The target is a Nitrosopumilus protein containing an AsnC/Lrp transcription regulator ligand binding domain.

Target sequence: MGVSYLLLTCAIHKNTEVANTIRKLSGVREAVPVHGAYDCIVKVEKSTPDDAIQFILSSIRPLDDIRNIITLHDAPPLIMKQNV

Starting nanobody binder, numbered sequentially along the chain: EVQLVESGGGTVQPGGSLRLSCEVSGTGFDINLLGWDRQAPGKQRELVATISSDGTINYADSVKGRFAISRDKDKNTVYLEMNNLKPEDTAVYYCDVVVYLLRTGGYLFSWGQGTQVTVSS

Predicted starting complex, target first:
């Protein structure tokens, strides 16, 4: 079972509200408002890109105050440093 | 970067027709899916129609038989033909895109600012 990471941009000053809303959705492990190039980081329990796309379209896209979503997916299980 | 420009909205009487257009511009990506969603006043956004890069089309039950999505590959333009419009179709219609980012390998979900469709008797 893999995870997908979502990087969101949000309407101005809405990152905390968006994170709070997303955190309540089934299948969301974390949703953290941040500052920088993105406004919110989301971790979802979806192992394939197709599953992540369908979850985003059905559950995240309908929410207010989100402007863009970018997915990041697990690297292949080859080498992983554990003491980060 | 991805830019989306919707057009074609307006006001029509019940039973009327409209054609929405959306031009997708930018570089560094492959289009995975194009589509339309809408948000009626006081309602949550809902997906209306999608067309995938392999040509697979899906519609919401509420618009099947009345709406038709199509794509012009040469211009990266998606259309929504809306026929037999009803007052409940009144909403802001958003063009949606899912692109595969060639440099980074992730998917980007983006949408435009929307175009108003009003169906009034």
């Amino acid at each position: 079972m893999g995870v997908s990471y979502l990087l969101l941009t949000c309407a101005i000053h809405k990152n905390t509200e968006v994170a709070n809303t997303i955190r309540k959705l089934s299948g969301v492990r974390e949703a953290v408002p941040v500052h920088g190039a993105y406004d919110c980081i989301v971790k979802v329990e979806k192992s394939t890109p197709d599953d992540a796309i369908q979850f985003i379209l059905s559950s995240i896209r309908p929410l207010d105050d989100i402007r863009n979503i970018i997915t990041l997916h697990d690297a292949p299980p080859l080498i992983m440093k554990q003491n980060v | 970067e991805v830019q989306l420009v919707e057009s074609g909205g307006g006001t029509v009487q019940p039973g009327g027709s409209l054609r929405l257009s959306c031009e997708v511009s930018g570089t560094g990506f492959d289009i995975n899916l194009l589509g339309w969603d809408r948000q009626a006043p006081g309602k949550q956004r809902e997906l209306v129609a999608t067309i995938s890069s392999d040509g697979t089309i899906n519609y919401a039950d509420s618009v099947k038989g009345r709406f038709a999505i199509s794509r012009d590959k040469d211009k990266n333009t998606v259309y929504l033909e809306m026929n037999n419009l009803k007052p409940e179709d009144t909403a802001v219609y958003y063009c949606d895109v899912v692109v595969y980012l060639l440099r980074t390998g992730g998917y980007l979900f983006s949408w435009g600012q929307g175009t108003q469709v009003t169906v009034s008797s």

Every structure here, and every gain, loss or lack of change, is computed rather than measured.

## Trial 1: Positions 96, 101 and 108

What follows from D to A at position 96, L to I at 101 and L to P at 108, all in the binder's CDR3? The combination is expected to hurt, so the starting design remains the current lead. No reliable binding arrangement emerges. A96 cannot keep D96's salt bridge to target R61, and proline may distort the backbone where L108 rests against target I70, a residue L101 only grazes.

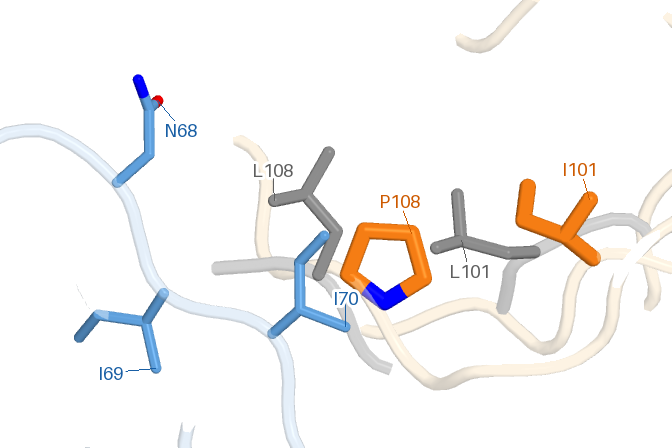
L to P at position 108 and L to I at 101 near target N68, I69 and I70, with old side chains gray, new ones orange and target residues blue. Throughout, dashed lines are the polar contacts of just the one model drawn; the text follows the consensus of the predictions, so the two can differ.

## Trial 2: Positions 32 and 110

What about N to L at position 32 in CDR1, with S to Q at 110 in CDR3? Little change is expected, and the current lead stays. L32 gives up N32's faint contact with target I53, while Q110 skims target N68 just as serine does. Binder Y107 adds a contact with target H73, to no evident benefit.

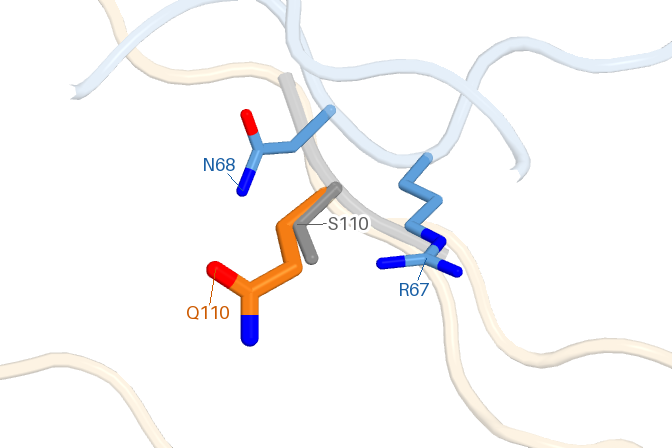
S to Q at position 110 near target R67 and N68.

## Trial 3: Positions 33, 108 and 109

How does the binder take L to Y at position 33 in CDR1, L to F at 108 and F to G at 109? These replacements are expected to hurt badly and are dropped. The complex cannot be modelled with confidence. In the current lead, L33 meets target L57, and F109 covers target I53, I56, L57 and I69 while forming a backbone hydrogen bond with I69. Glycine may leave that hydrophobic patch bare and loosen the backbone, though the other replacements could contribute.

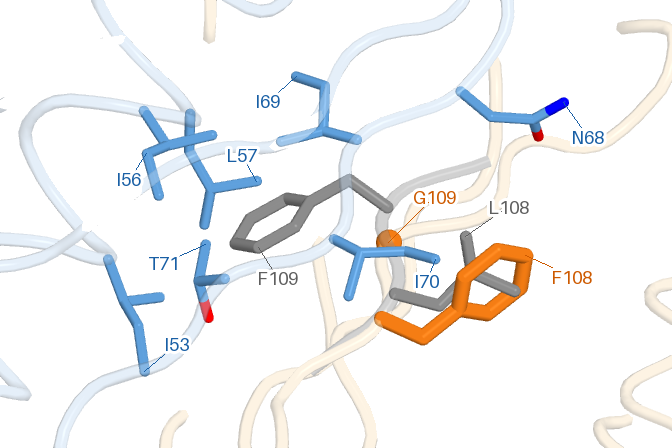
F to G at position 109 and L to F at 108 near target I53, I56, L57, I69 and I70.

## Trial 4: Positions 101, 107 and 110

What do L to Y at position 101, Y to S at 107 and S to D at 110 do to CDR3? They are expected to hurt, and none is kept. The binder's placement becomes uncertain. Y107 lies against target P49, I53 and T71 and hydrogen bonds to T71, whereas the residues at 101 and 110 make only glancing contacts. Losing the ring is therefore a plausible cause.

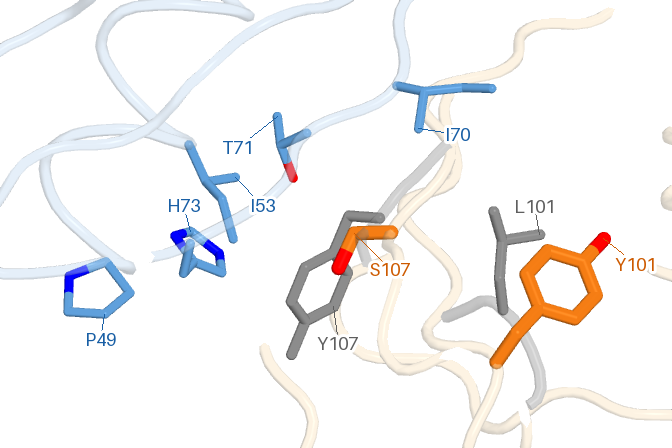
Y to S at position 107 and L to Y at 101 near target P49, I53, I70 and T71.

## Trial 5: Positions 101, 107 and 108

How do L to F at position 101, Y to R at 107 and L to E at 108 fare? The set is expected to hurt and is discarded. No dependable complex is predicted. Charged side chains replace those covering target P49, I53 and I70, and burying charge against nonpolar surface is usually costly.

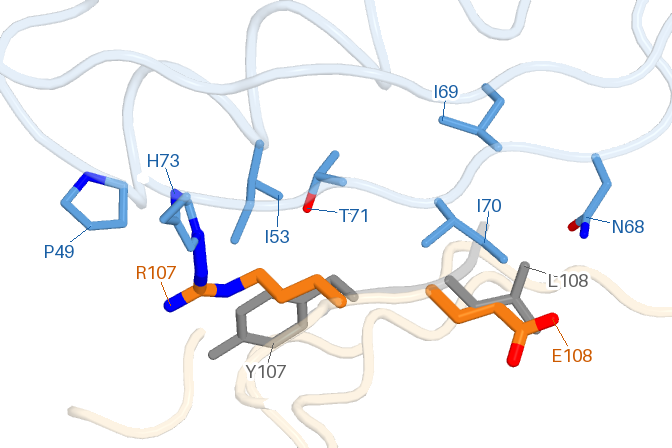
Y to R at position 107 and L to E at 108 near target P49, I53 and I70.

## Trial 6: Positions 32 and 109

What comes of N to Y at position 32 and F to V at 109? This pair is expected to help and becomes the current lead. The longer Y32 leans on target I53 and hydrogen bonds to target D50. V109 covers less than phenylalanine but retains contact with target I56 and the backbone bond to I69. Valine favors extended backbones, which may suit pairing with this target strand, but neither replacement is tested alone.

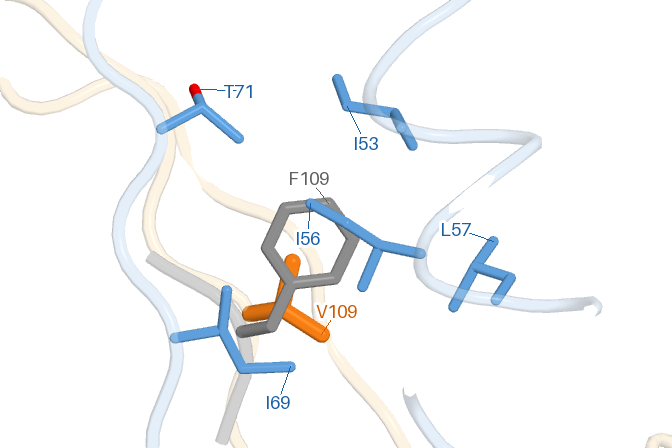
F to V at position 109 near target I53, I56, L57 and I69.

## Trial 7: Positions 32, 98 and 110

What happens with Y to K at position 32, plus V to E at 98 and S to E at 110 in CDR3? They are expected to hurt severely, leaving the current lead in place. The model finds no trustworthy arrangement. Y32 and V98 both touch target I53, which probably tolerates their charged substitutes poorly. S110's hydrogen bond to target N68, present in the current lead, is also at stake.

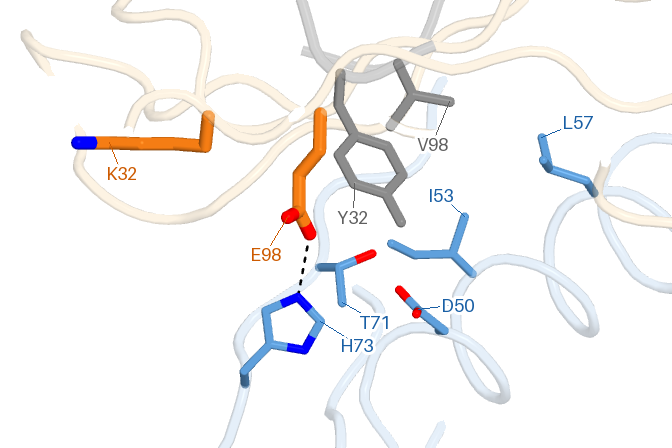
V to E at position 98 and Y to K at 32 near target D50, I53 and L57.

## Trial 8: Positions 98, 107 and 108

What is the effect of V to I at position 98, Y to W at 107 and L to V at 108? Together they are expected to hurt greatly and are rejected. The resulting complex is too uncertain to interpret. The original side chains meet target P49, I53, I70 and H73, and their substitutes remain hydrophobic, suggesting that shape matters here too.

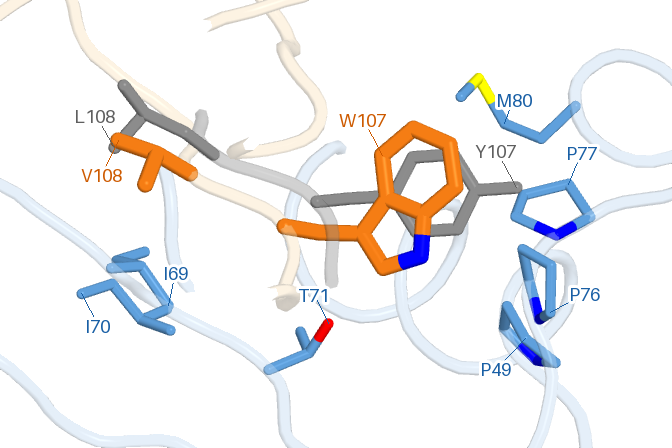
Y to W at position 107 and L to V at 108 near target P49, I70 and T71.

## Trial 9: Positions 33, 96 and 108

Where do L to W at position 33, D to Y at 96 and L to I at 108 leave the design? The trio is expected to hurt, so the current lead holds. W33 loses target L57, and Y96 trades the salt bridge with target R61 for a neutral hydrogen bond and side-chain contact. I108 still meets target I70, but the binder shifts and its framework W111 leaves target I66 and R67.

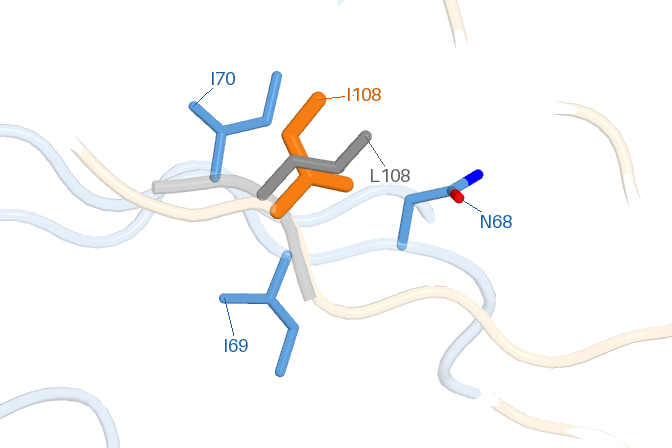
L to I at position 108 near target N68, I69 and I70.

## Trial 10: Positions 107 and 108

And Y to T at position 107, with L to I at 108? The pair is expected to hurt substantially and is set aside. No convincing placement is found. Since I108 can reach target I70 in trial 9, suspicion falls on threonine, probably too short to span target P49, I53 and H73 as tyrosine does.

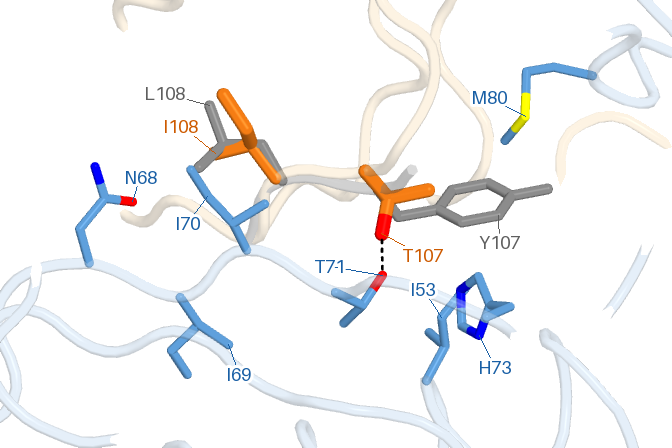
Y to T at position 107 and L to I at 108 near target I53, I70, T71 and H73.

## Trial 11: Positions 96, 106 and 108

How does CDR3 respond to D to E at position 96, G to N at 106 and L to F at 108? These replacements are expected to help greatly, and all enter the current lead. The longer E96 keeps the salt bridge to target R61 and also lies along its side chain. Where glycine only brushes target T71, N106 rests against it and hydrogen bonds to its backbone. F108 extends coverage from target I70 to N68, so phenylalanine here may not be the culprit in trial 3.

The binder also shifts. Its Y32 switches hydrogen bonds from target D50 to Q54, framework Q39 bonds to target D64, and framework L47 meets R61. Binder L33 loses target L57, and framework D37 loses its salt bridge to R61. With so much moving, no single replacement earns the credit.

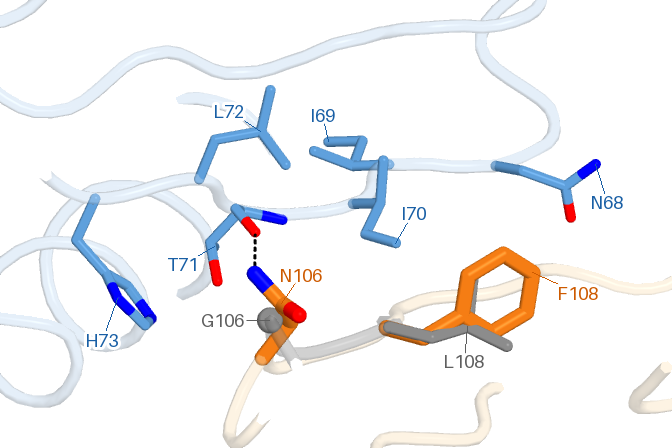
L to F at position 108 and G to N at 106 near target N68, I70 and T71.

## Trial 12: Positions 96, 104 and 108

What results from E to Q at position 96, T to K at 104 and F to Y at 108? This CDR3 variant is expected to hurt and is not adopted. Q96 offers target R61 only a neutral hydrogen bond, while Y108 bonds to target N68 but leaves I70. Neither residue at 104 engages the target. Binder D37 regains its bridge to R61 and V109 touches target I56, apparently too little to compensate.

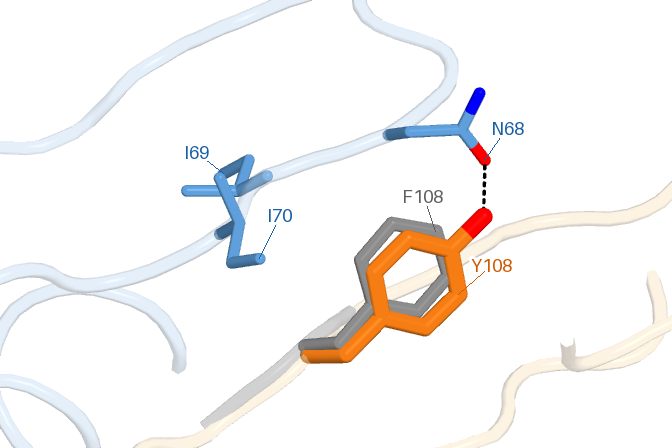
F to Y at position 108 near target N68, I69 and I70.

## Trial 13: Positions 107, 109 and 110

What about Y to W at position 107, V to I at 109 and S to G at 110? They are expected to hurt considerably, and the current lead stands. W107 retains target P49, I53 and T71 but lacks the hydrogen bond Y107 now makes to target D50. G110 loses the bond to target N68, and framework R45 leaves target P62. I109 adds contacts with target I53, I56 and I69, so extra hydrophobic contact does not guarantee improvement.

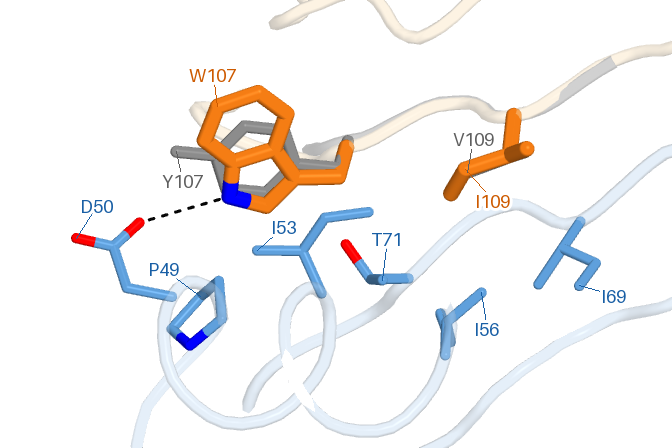
Y to W at position 107 and V to I at 109 near target P49, D50, I53 and I56.

## Trial 14: Positions 104, 109 and 110

How do T to S at position 104, V to I at 109 and S to Y at 110 turn out? The set is expected to hurt sharply and goes no further. The binder cannot be placed reliably. T104 has no lasting contact to lose, but this trial shares I109 and the removal of S110 with trial 13. Crowding at 109 or loss of serine's bond to target N68 could be responsible.

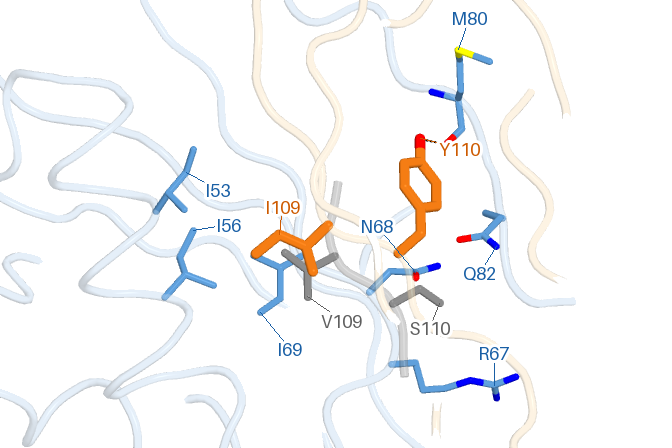
V to I at position 109 and S to Y at 110 near target I56, N68 and I69.

## Trial 15: Positions 96 and 107

What follows from E to I at position 96 and Y to V at 107? The pair is expected to hurt, so the current lead is retained. I96 touches target R61 without pairing with its charge. V107 keeps target P49, I53 and T71 but cannot hydrogen bond to D50. Binder D37 picks up R61, and binder Y100 picks up D50 and I53, yet these stand-ins seem insufficient.

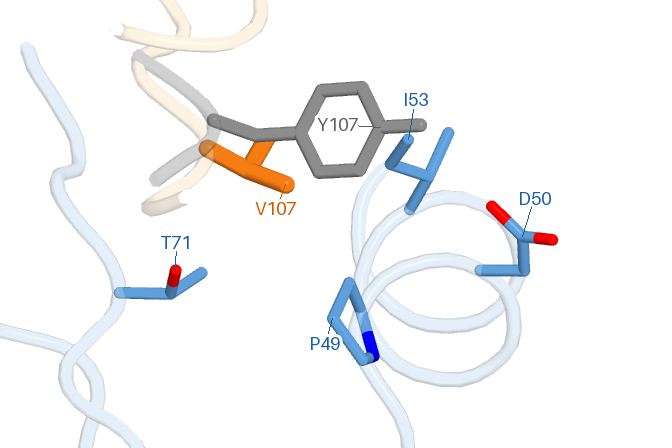
Y to V at position 107 near target P49, D50, I53 and T71.

## Trial 16: Positions 50, 100 and 105

What comes of T to G at position 50 in CDR2, with Y to R at 100 and G to P at 105 in CDR3? The combination is expected to help and becomes the current lead. Unlike glycine, P105 nestles against target P49 and H73, and it may stiffen the loop. Binder V109 regains target I56, while N106 loses its bond to T71's backbone. G50 sheds a marginal contact with target R61, and neither residue at 100 holds the target. Proline is the likeliest contributor, though it is not tested alone.

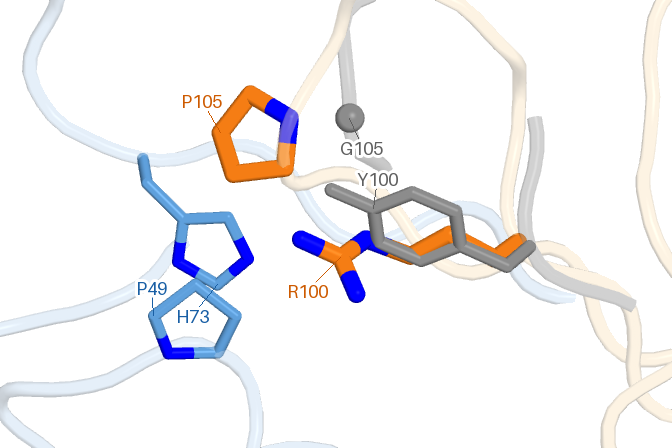
G to P at position 105 and Y to R at 100, with target P49 and H73.

## Trial 17: Positions 96, 98 and 107

What is the effect of E to D at position 96, V to T at 98 and Y to R at 107? These are expected to hurt a great deal and are not kept. The shorter D96 loses target R61, although aspartate reaches it in the starting arrangement. T98 brings a polar group against target I53, and binder P105 leaves target P49. R107 keeps tyrosine's main contacts and forms a salt bridge with target D50, which does not rescue the design.

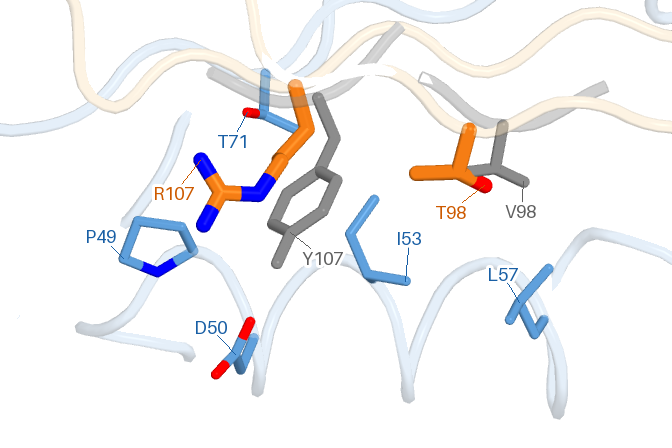
Y to R at position 107 and V to T at 98 near target P49, D50 and I53.

## What the predictions favor

The best design combines the replacements from trials 6, 11 and 16. It has a confidently modelled interface and is predicted to be far better than the start.

Final sequence: EVQLVESGGGTVQPGGSLRLSCEVSGTGFDIYLLGWDRQAPGKQRELVAGISSDGTINYADSVKGRFAISRDKDKNTVYLEMNNLKPEDTAVYYCEVVVRLLRTPNYFVSWGQGTQVTVSS

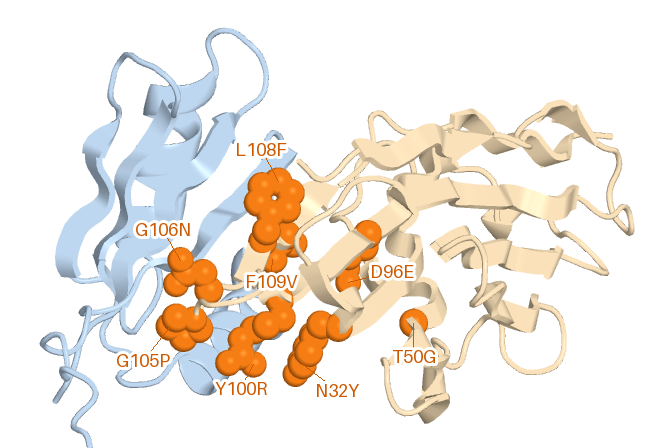
The final complex, with the target pale blue, the binder pale orange and side chains that differ from the start as orange spheres.

The predictions favor a binder that runs along the target's R67 to L72 strand, with backbone hydrogen bonds from Y107 to T71, V109 to I69 and W111 to R67. Along that strand, they favor N106 against target T71 and L72, F108 over I70 and N68, and a small S110 bonding to N68.

On the neighboring helix, the favored side chains are compact and nonpolar: binder V98 against target I53, V109 against I56, and P105 against P49. Tyrosine at 107 covers P49 and I53 while bonding to D50, and binder Y32 bonds to target Q54. Target R61 is best met by negative charge, from binder E96 and D37, with L47 and W111 alongside.

The predictions argue against removing the charge at binder position 96, replacing Y107 or S110, putting polar groups at 98, and using glycine or isoleucine at 109. Because every trial combines replacements, these preferences remain inferences.